# Side-chain swaps in a minibinder for a bacterial calcium-binding protein

The target is a bacterial calcium-binding protein: MRILFTIAHFFNPEGSGKHGSLRKDPQTRRIALTTCLTALRALYAKSQYIIDISRYQAIPANQSHSHDIDIIVCTTKGFHLLSQIPLSSDFLMHHSTNVEPMLLGFECQEVMKSCLGKYDYYCYLEDDLILHDPWLFVKLNWFNHHTGNGNLLQPNRYEISPLGAVPKAYIDGDLKPEITAKFQNIREQYQLKGKIMEKVIAFHRTLNPHSGCYFLNAEQMKEWASKPYFLDRDTSFIGPLESAATLGIMRTFKIYKPAAADASFLEIQHFGTTFLSLIDNQIPLLQKQVSTQDKTESKTKNQEEKEVKTENNPEKK

The starting minibinder is: MSEAARTYLEEQVRIFVKYLRKNKKGKDPDMMEYARFRFAMFMADQGYDRREVMRLLRRELAK

Folding the sequences together gives this model.
Amino acid sequence: MRILFTIAHFFNPEGSGKHGSLRKDPQTRRIALTTCLTALRALYAKSQYIIDISRYQAIPANQSHSHDIDIIVCTTKGFHLLSQIPLSSDFLMHHSTNVEPMLLGFECQEVMKSCLGKYDYYCYLEDDLILHDPWLFVKLNWFNHHTGNGNLLQPNRYEISPLGAVPKAYIDGDLKPEITAKFQNIREQYQLKGKIMEKVIAFHRTLNPHSGCYFLNAEQMKEWASKPYFLDRDTSFIGPLESAATLGIMRTFKIYKPAAADASFLEIQHFGTTFLSLIDNQIPLLQKQVSTQDKTESKTKNQEEKEVKTENNPEKK
Amino acid sequence: MSEAARTYLEEQVRIFVKYLRKNKKGKDPDMMEYARFRFAMFMADQGYDRREVMRLLRRELAK
């Protein structure tokens, strides 16, 4: 396939943590961006190999799910780190703009519009999201083929840490129903099911369709681009960042995520621990003490209760 | 906090409040609360103190 990735990247060096008052300095942001971009080529580009030890040869690998990929990084007003990351000049294309930083996600949509008909997938990512699943597009093709292009599968976004109360948490739990009710009806076609490798996977309409990314096939991108609200730059869903990543697709498609019991079926890492650090501090851990045998049953029940409670009880003092 | 880091924070707060005011009519109060929380987390991800961000948001909204 031919895949377009568009990345919104912003960093103001004058507001950076290099002055000692900020914990996330330019180095942390460089690592996040480099990791985001490297993952795209490592997982999905054709230049993948096996070292044949017996013959001292590199032989091709992963040809069944490797693709022709283009990476376009959108920046504004010169506020970026692209000159400070150790990537080759042909690794990505730089698209400079003069828009306000919080609107960069809409510039990625302009780029995708200008490329209509040239790709099989049109993808948006925030600059701190890391893909780990080489089978992402195989799963998306499977979902779209069986459910139709009116349905959009979104990943569950998570953080990980070796520190703190838990090693992993999904960070986009349910919002209150009123927050999205004017843009979607989640009771319409609430659940879809599929079977893969003898496992039944449930997909639910979500009270929080935001993932900081989206992955549209050519028909989905064409459908969205045909809408009167496409590129209207409406910022009314939460804020400008969430609106750019979510509002247009929420108005156009029925958005699904893997259900909580199988949340990892399609997931993406958010770099850092900002949300994870809230658990057992500002967000209570409502888990009963469990044995290893009971952990799965209690975890499933607590995940359902936590998603509802997290949605209705955001971090506020 | 450096003067440059403070200037950037205050500018981002002003820009965000401008978007909040533009979209305030007909908005759910819980969405507005969550939007402020998400902005504060976005600034915390850049190394700012979340409580200071919330303080500056309240000050700017009061104008």

Every structure and every change in binding described here is a computed prediction rather than a measurement.

## Around target Phe10 and Ile238

The first mutant is Tyr8Phe/Lys27Met. Put simply, it is predicted to stick to the target more tightly than the starting design. In the binder's first helix, Tyr8 lies against target Asn12 and Gly15. Phe8, which lacks the hydroxyl, keeps Asn12 and meets the target's Phe10 and Phe79 rings. In the binder loop after that helix, Lys27 touches target Ser236, whereas Met27 reaches target Ile238.

Both swaps bring nonpolar surfaces together, which plausibly helps, but they arrive together and the binder's pose shifts, so neither earns the credit alone. This mutant becomes the parent, the best design so far, on which further swaps are made.

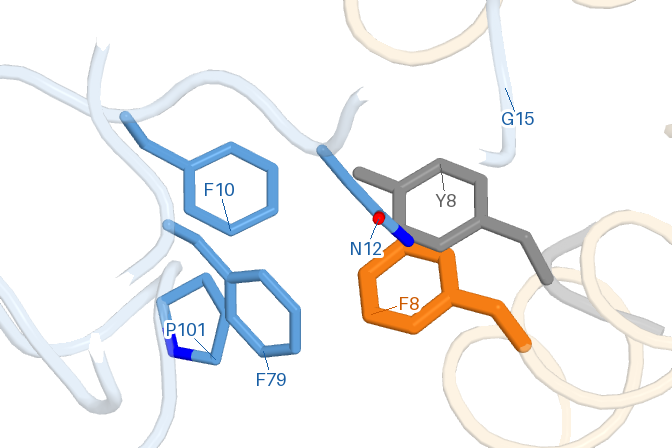
Binder swap Tyr8Phe, with the old side chain in gray, the new one in orange, and target Phe10, Asn12, Gly15, Phe79 and Pro101 in blue. Each close-up shows one of several predicted models, with close polar atoms joined by dashes; the text goes by what most predictions agree on, which may be fewer bonds.

As for Ala35Gly, in the second helix, the binder ends up with better predicted binding. The alanine methyl rests on target Ile238, which glycine only grazes. Elsewhere, binder Asp45 gains a salt bridge to target Lys24. Removing the methyl may let the helix settle more comfortably, although the local contacts alone do not explain the gain. Gly35 is carried forward.

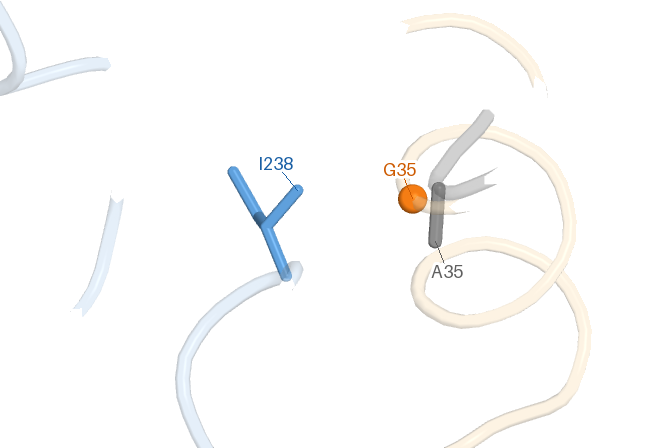
Binder swap Ala35Gly beside target Ile238.

## Along the two binding helices

Phe37Leu/Phe39Asn, compared with the parent, is predicted to reduce affinity greatly. In the binder's second helix, Phe37 covers target Phe275 and Leu278, while Phe39 leans on target Met102. The mutant cannot be placed reliably on the target, so its new contacts are unknown. Trading these rings for a smaller hydrocarbon and a polar amide probably costs hydrophobic packing. The parent stays.

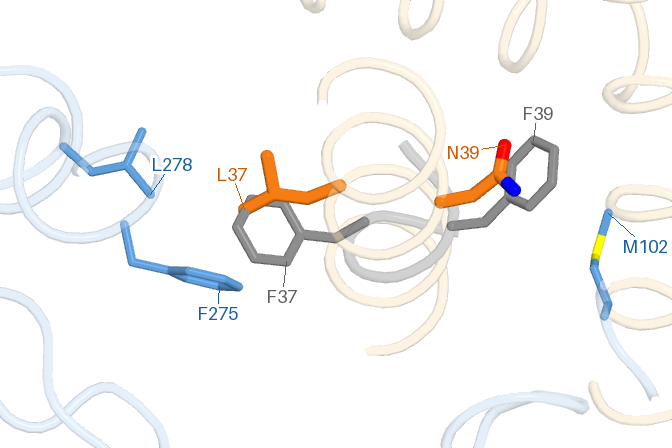
Binder swaps Phe37Leu/Phe39Asn with target Met102, Phe275 and Leu278.

Put simply, Met31Tyr/Met41Ile is expected to loosen the binder's hold. In the second helix, Met31 nestles among target Ile179, Phe237 and Ile238. Tyrosine loses Phe237 but hydrogen bonds to the target backbone at Ser236 and Ile238. Binder Ile41 touches target Thr274 and Phe275, as methionine does. Contacts disappear elsewhere, including the hydrogen bond from binder Gly26's backbone to target Lys182, so new local bonds may come at a cost to the wider fit. Neither swap is kept.

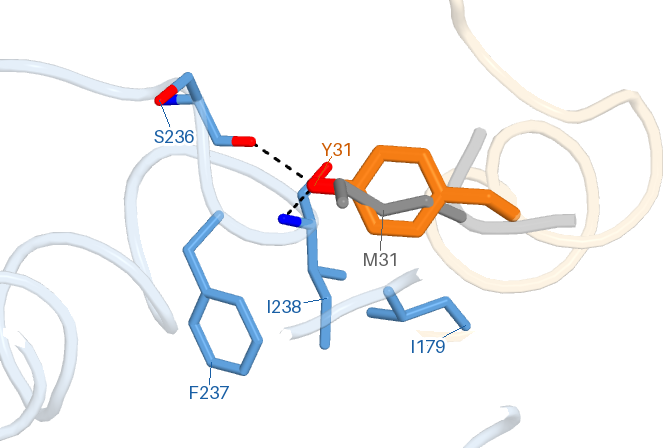
Binder swap Met31Tyr among target Ile179, Ser236, Phe237 and Ile238.

As for Phe8Leu/Gly26His/Met31Leu, modelled binding ends up far worse. In the parent, Phe8 meets target Phe10, Asn12 and Phe79; Gly26, at the end of the first helix, bonds to target Lys182; and Met31 sits by target Ile179, Phe237 and Ile238. No trustworthy bound structure emerges for the mutant. Losing the ring or glycine's backbone freedom could each matter, but the effects cannot be separated. The parent is unchanged.

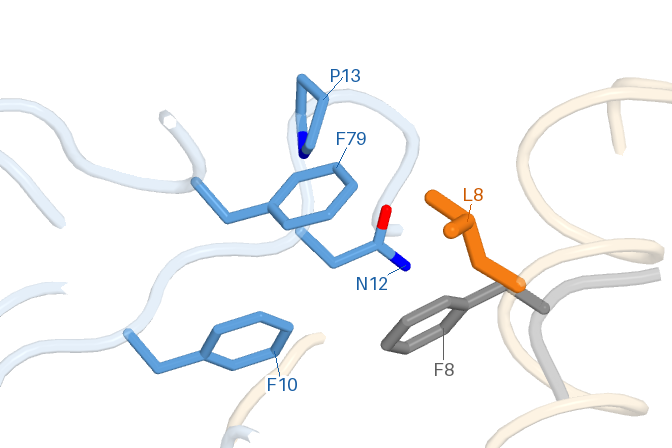
Binder swap Phe8Leu near target Phe10, Asn12, Pro13 and Phe79.

Asn23Gln, compared with the parent, is predicted to reduce affinity sharply. From the first helix, Asn23 hydrogen bonds to the backbone and side chain of target Thr235 and touches target Ser236. Glutamine carries the same amide one methylene farther out and loses the backbone bond. Nearby, binder Tyr19, Gly26 and Met27 let go of target Thr235, Lys182 and Ile238, respectively. Reach appears to matter here even when the functional group is the same. Asn23 stays.

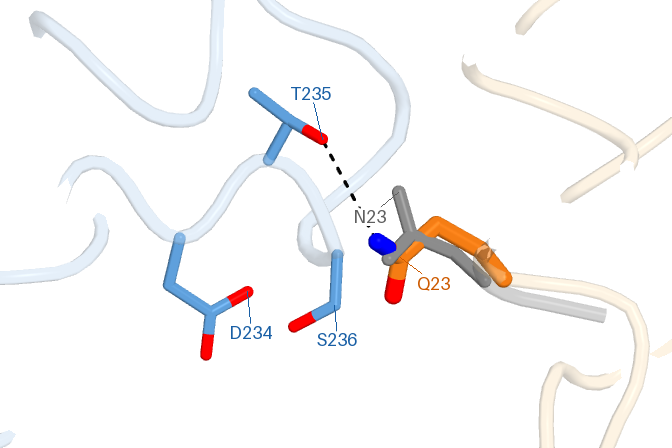
Binder swap Asn23Gln beside target Asp234, Thr235 and Ser236.

## Around target Phe275 and Met102

Put simply, Ala4Glu/Arg38Met makes the binder stick far more tightly in the prediction. Near the start of the first helix, Ala4 touches target Glu14, while Glu4 hydrogen bonds to the backbone of target Gly15. In the second helix, Arg38 forms salt bridges with target Asp172 and Glu242 but also lies near the positive target Arg157. Met38 gives up these charge interactions, keeps target Phe275 and adds target Ile238.

Binder Met41 also reaches target Leu278, and binder Asp45 exchanges its salt bridge with target Lys24 for a hydrogen bond to target His270. Relief from repulsion and from burying a charge may outweigh the lost salt bridges, though Glu4 could also contribute. This mutant is the new parent.

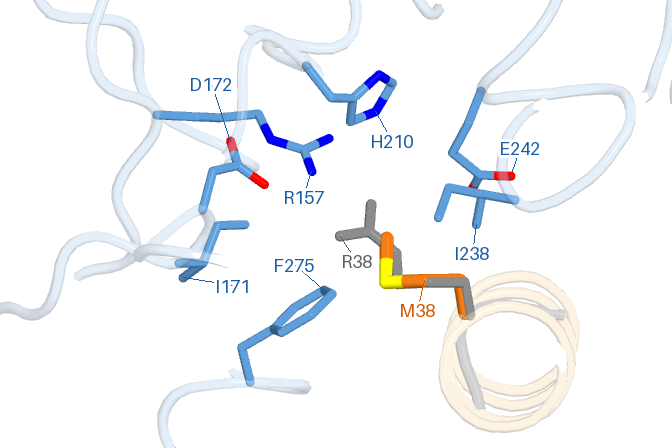
Binder swap Arg38Met among target Arg157, Asp172, Ile238, Glu242 and Phe275.

As for Phe39Tyr/Arg50Met, the binder is predicted to bind much worse. Either ring at binder position 39 contacts target Met102. Arg50, in the third helix, only brushes target Leu278 and Gln282, and Met50 makes no lasting contact. Elsewhere, binder Phe37 loses target Phe275 and binder Ile15 loses target Glu100. The small changes at the swapped positions do not explain so large a drop. Both swaps are discarded.

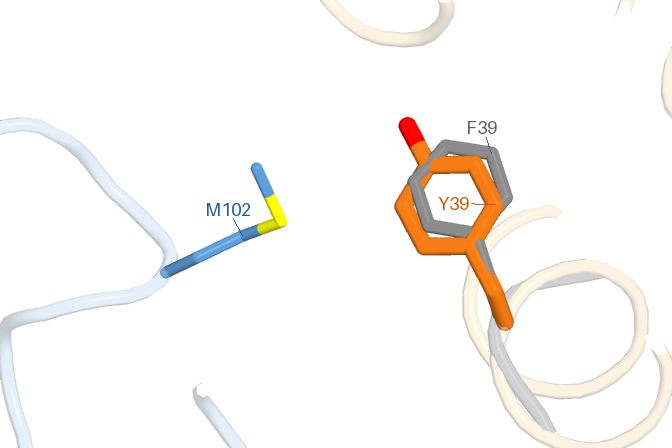
Binder swap Phe39Tyr next to target Met102.

Tyr19Leu/Gln46Glu, compared with the parent, is predicted to lower affinity. In the first helix, Tyr19 hydrogen bonds to target Glu100 and spreads across target Leu103, Thr235 and Pro240, of which leucine retains only Pro240. In the second helix, Glu46 gains a salt bridge to target Arg29 but lacks Gln46's hydrogen bonds to target Phe10 and Arg23. The new charge pair apparently cannot offset the losses, and the parent stands.

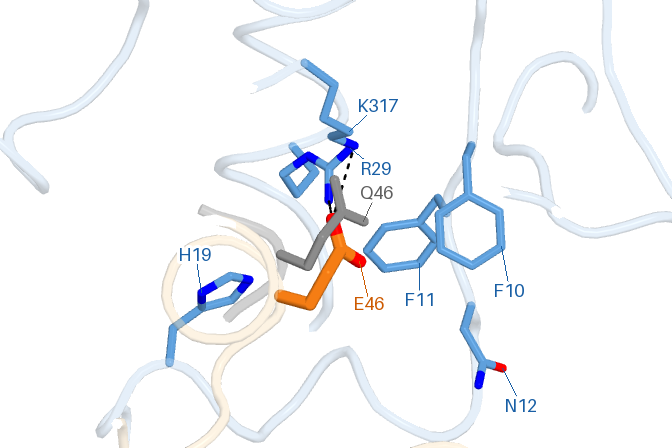
Binder swap Gln46Glu with target Phe10, Phe11, Asn12 and Arg29.

Put simply, Tyr19Lys/Asp28Ala/Phe37Leu gives a far weaker predicted grip. Of the tyrosine's target partners, Lys19 keeps only Leu103. In the binder loop, Asp28 skims target Glu178 and Ile179, while alanine has no steady partner. Binder Leu37 fails to hold target Phe275 and Leu278. The loss of broad aromatic surfaces is a likely cause, and none of these swaps is retained.

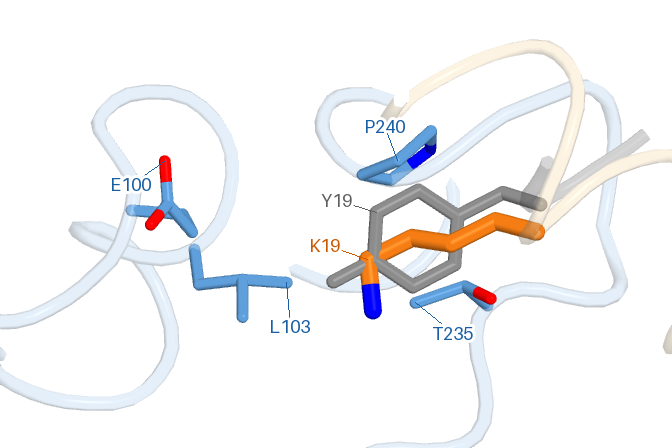
Binder swap Tyr19Lys with target Glu100, Leu103, Thr235 and Pro240.

As for Phe37Leu alone, computed binding ends up far worse. The contacts with target Phe275 and Leu278 again vanish, and binder Asp45 loses its hydrogen bond to target His270. Leucine is hydrophobic but seems to lack the reach or flat face this site needs. The swap is damaging by itself, so it may explain much of the loss in the earlier mutants containing it. Phe37 stays.

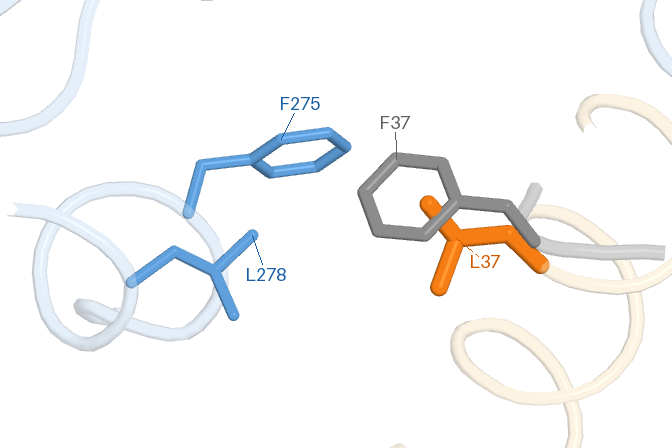
Binder swap Phe37Leu beside target Phe275 and Leu278.

Gln12Met/Met31Ala/Phe42Trp, compared with the parent, is predicted to enhance affinity. In the first helix, Gln12 hardly reaches target Pro101 and Met102, whereas Met12 settles against them. In the second, Trp42 keeps phenylalanine's contact with target Leu241 and extends to target Phe10 and Met102. Binder Ala31 retains target Ile179 but gives up Phe237 and Ile238. Fuller nonpolar coverage around target Met102 is a reasonable explanation, although no swap is tested alone. All three pass into the new parent.

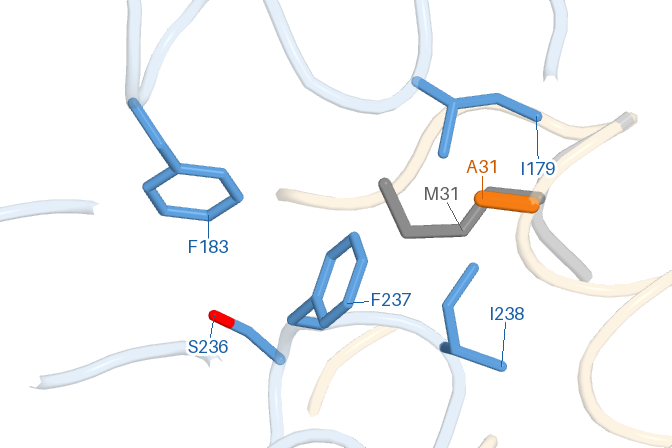
Binder swap Met31Ala among target Ile179, Phe183, Ser236, Phe237 and Ile238.

## Around target Thr235 and Ile179

Put simply, Asn23Gln/Asp30Ala is expected to make the binder stick less tightly. This time Gln23 preserves asparagine's hydrogen bonds to target Thr235. At the start of the second helix, Ala30 still touches target Ile179 but lacks Asp30's salt bridge to target Lys176. Binder Asp28 also comes close to the similarly charged target Glu178. Poorer electrostatics may therefore contribute, and the parent is retained.

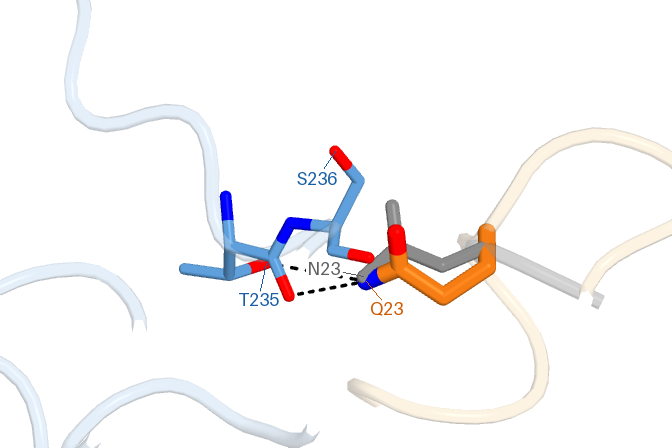
Binder swap Asn23Gln with target Thr235 and Ser236.

As for Ser2Tyr/Ala31Pro/Glu33Arg, the binder ends up binding worse in the model. Near the binder's amino terminus, Ser2 grazes target Gly15 and Lys18, while Tyr2 rests on target His19. Binder Pro31 loses alanine's contact with target Ile179, and neither side chain at position 33 of the same helix engages the target steadily. Proline lacks a backbone amide hydrogen and may distort this end of the helix. The mutant is set aside.

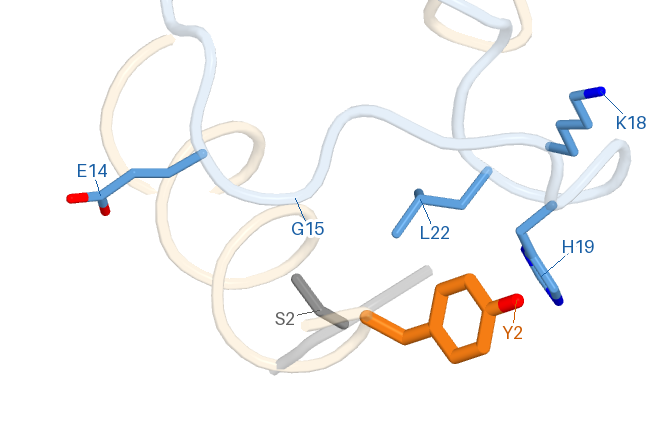
Binder swap Ser2Tyr near target Glu14, Gly15, Lys18, His19 and Leu22.

Asn23Gln/Asp28Ala, compared with the parent, is predicted to reduce affinity. Binder Gln23 bonds to the side chain of target Thr235 but misses its backbone, while binder position 28 is marginal with either residue. Farther away, binder Gln46, Gly47 and Tyr48 lose contacts with target Arg23 and Lys24, which suggests a change in how the binder sits. Neither swap is carried forward.

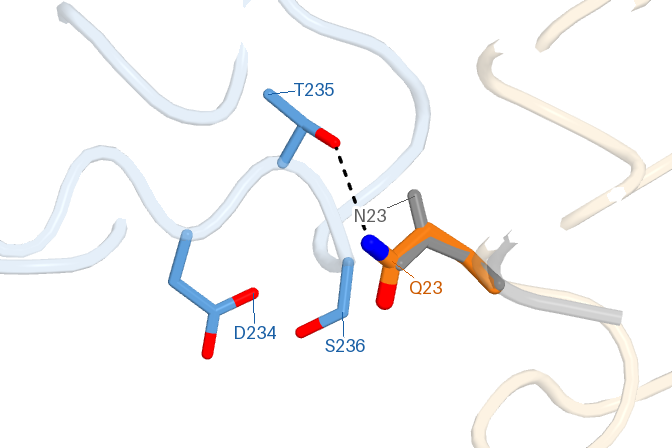
Binder swap Asn23Gln near target Asp234, Thr235 and Ser236.

Put simply, Ile15Val/Asn23Gln weakens the binder's predicted hold. In the first helix, the smaller Val15 touches target Met102, as isoleucine does. Binder Gln23 again lacks the bond to the backbone of target Thr235. Every mutant with Gln23 falls behind its parent, including the one that keeps this bond, so the longer side chain may fit poorly in ways that go beyond a missing bond. The parent stays.

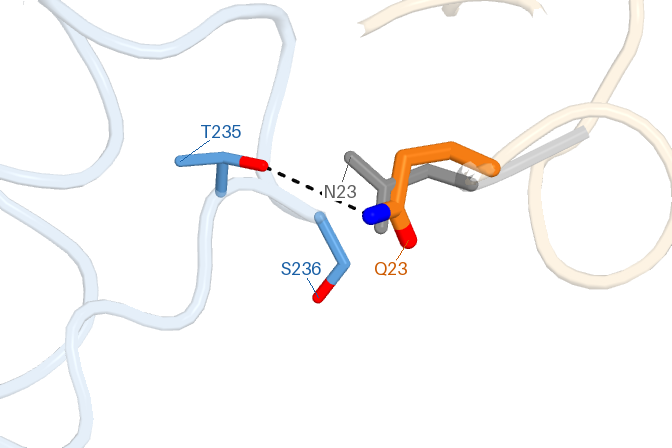
Binder swap Asn23Gln alongside target Thr235 and Ser236.

## The whole interface

The best design carries Ala4Glu/Tyr8Phe/Gln12Met/Lys27Met/Met31Ala/Ala35Gly/Arg38Met/Phe42Trp. Its interface is modelled with confidence, and it is predicted to bind far better than the starting design.

Its sequence is: MSEEARTFLEEMVRIFVKYLRKNKKGMDPDAMEYGRFMFAMWMADQGYDRREVMRLLRRELAK

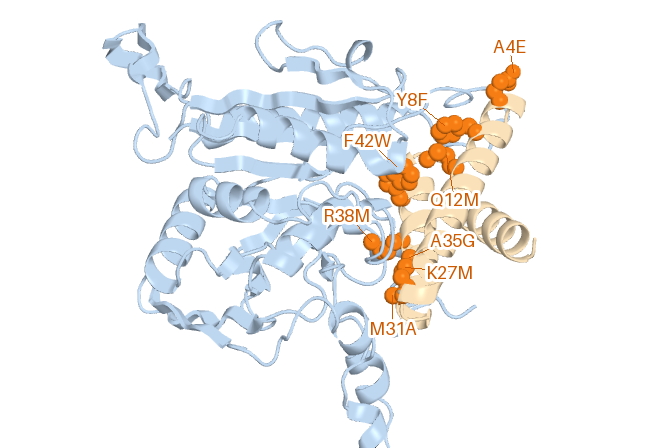
The final complex, with the target in pale blue, the binder in pale orange, and the side chains that differ from the start as orange spheres.

The predictions favor a broad nonpolar face across the binder's first two helices. The clearest case is an aromatic ring at position 37, against target Phe275 and Leu278. Support from combined swaps extends to binder Phe8 by target Phe10 and Phe79, binder Met12 and Trp42 around target Met102, binder Met27 by target Ile238, and an uncharged binder Met38 by target Phe275. Binder Tyr19 and Phe39 appear worth preserving, though neither is changed alone. Small residues also have a place, with glycine favored over alanine at binder position 35 and alanine accommodated at 31.

Around this face, the predictions favor well-placed polar groups, above all the short amide of binder Asn23 at target Thr235, and more tentatively the acid of binder Asp30 at target Lys176. They argue most directly against leucine at binder position 37 and glutamine at 23, and less certainly against tyrosine or proline at 31. On this surface, even a conservative swap needs to preserve reach and shape.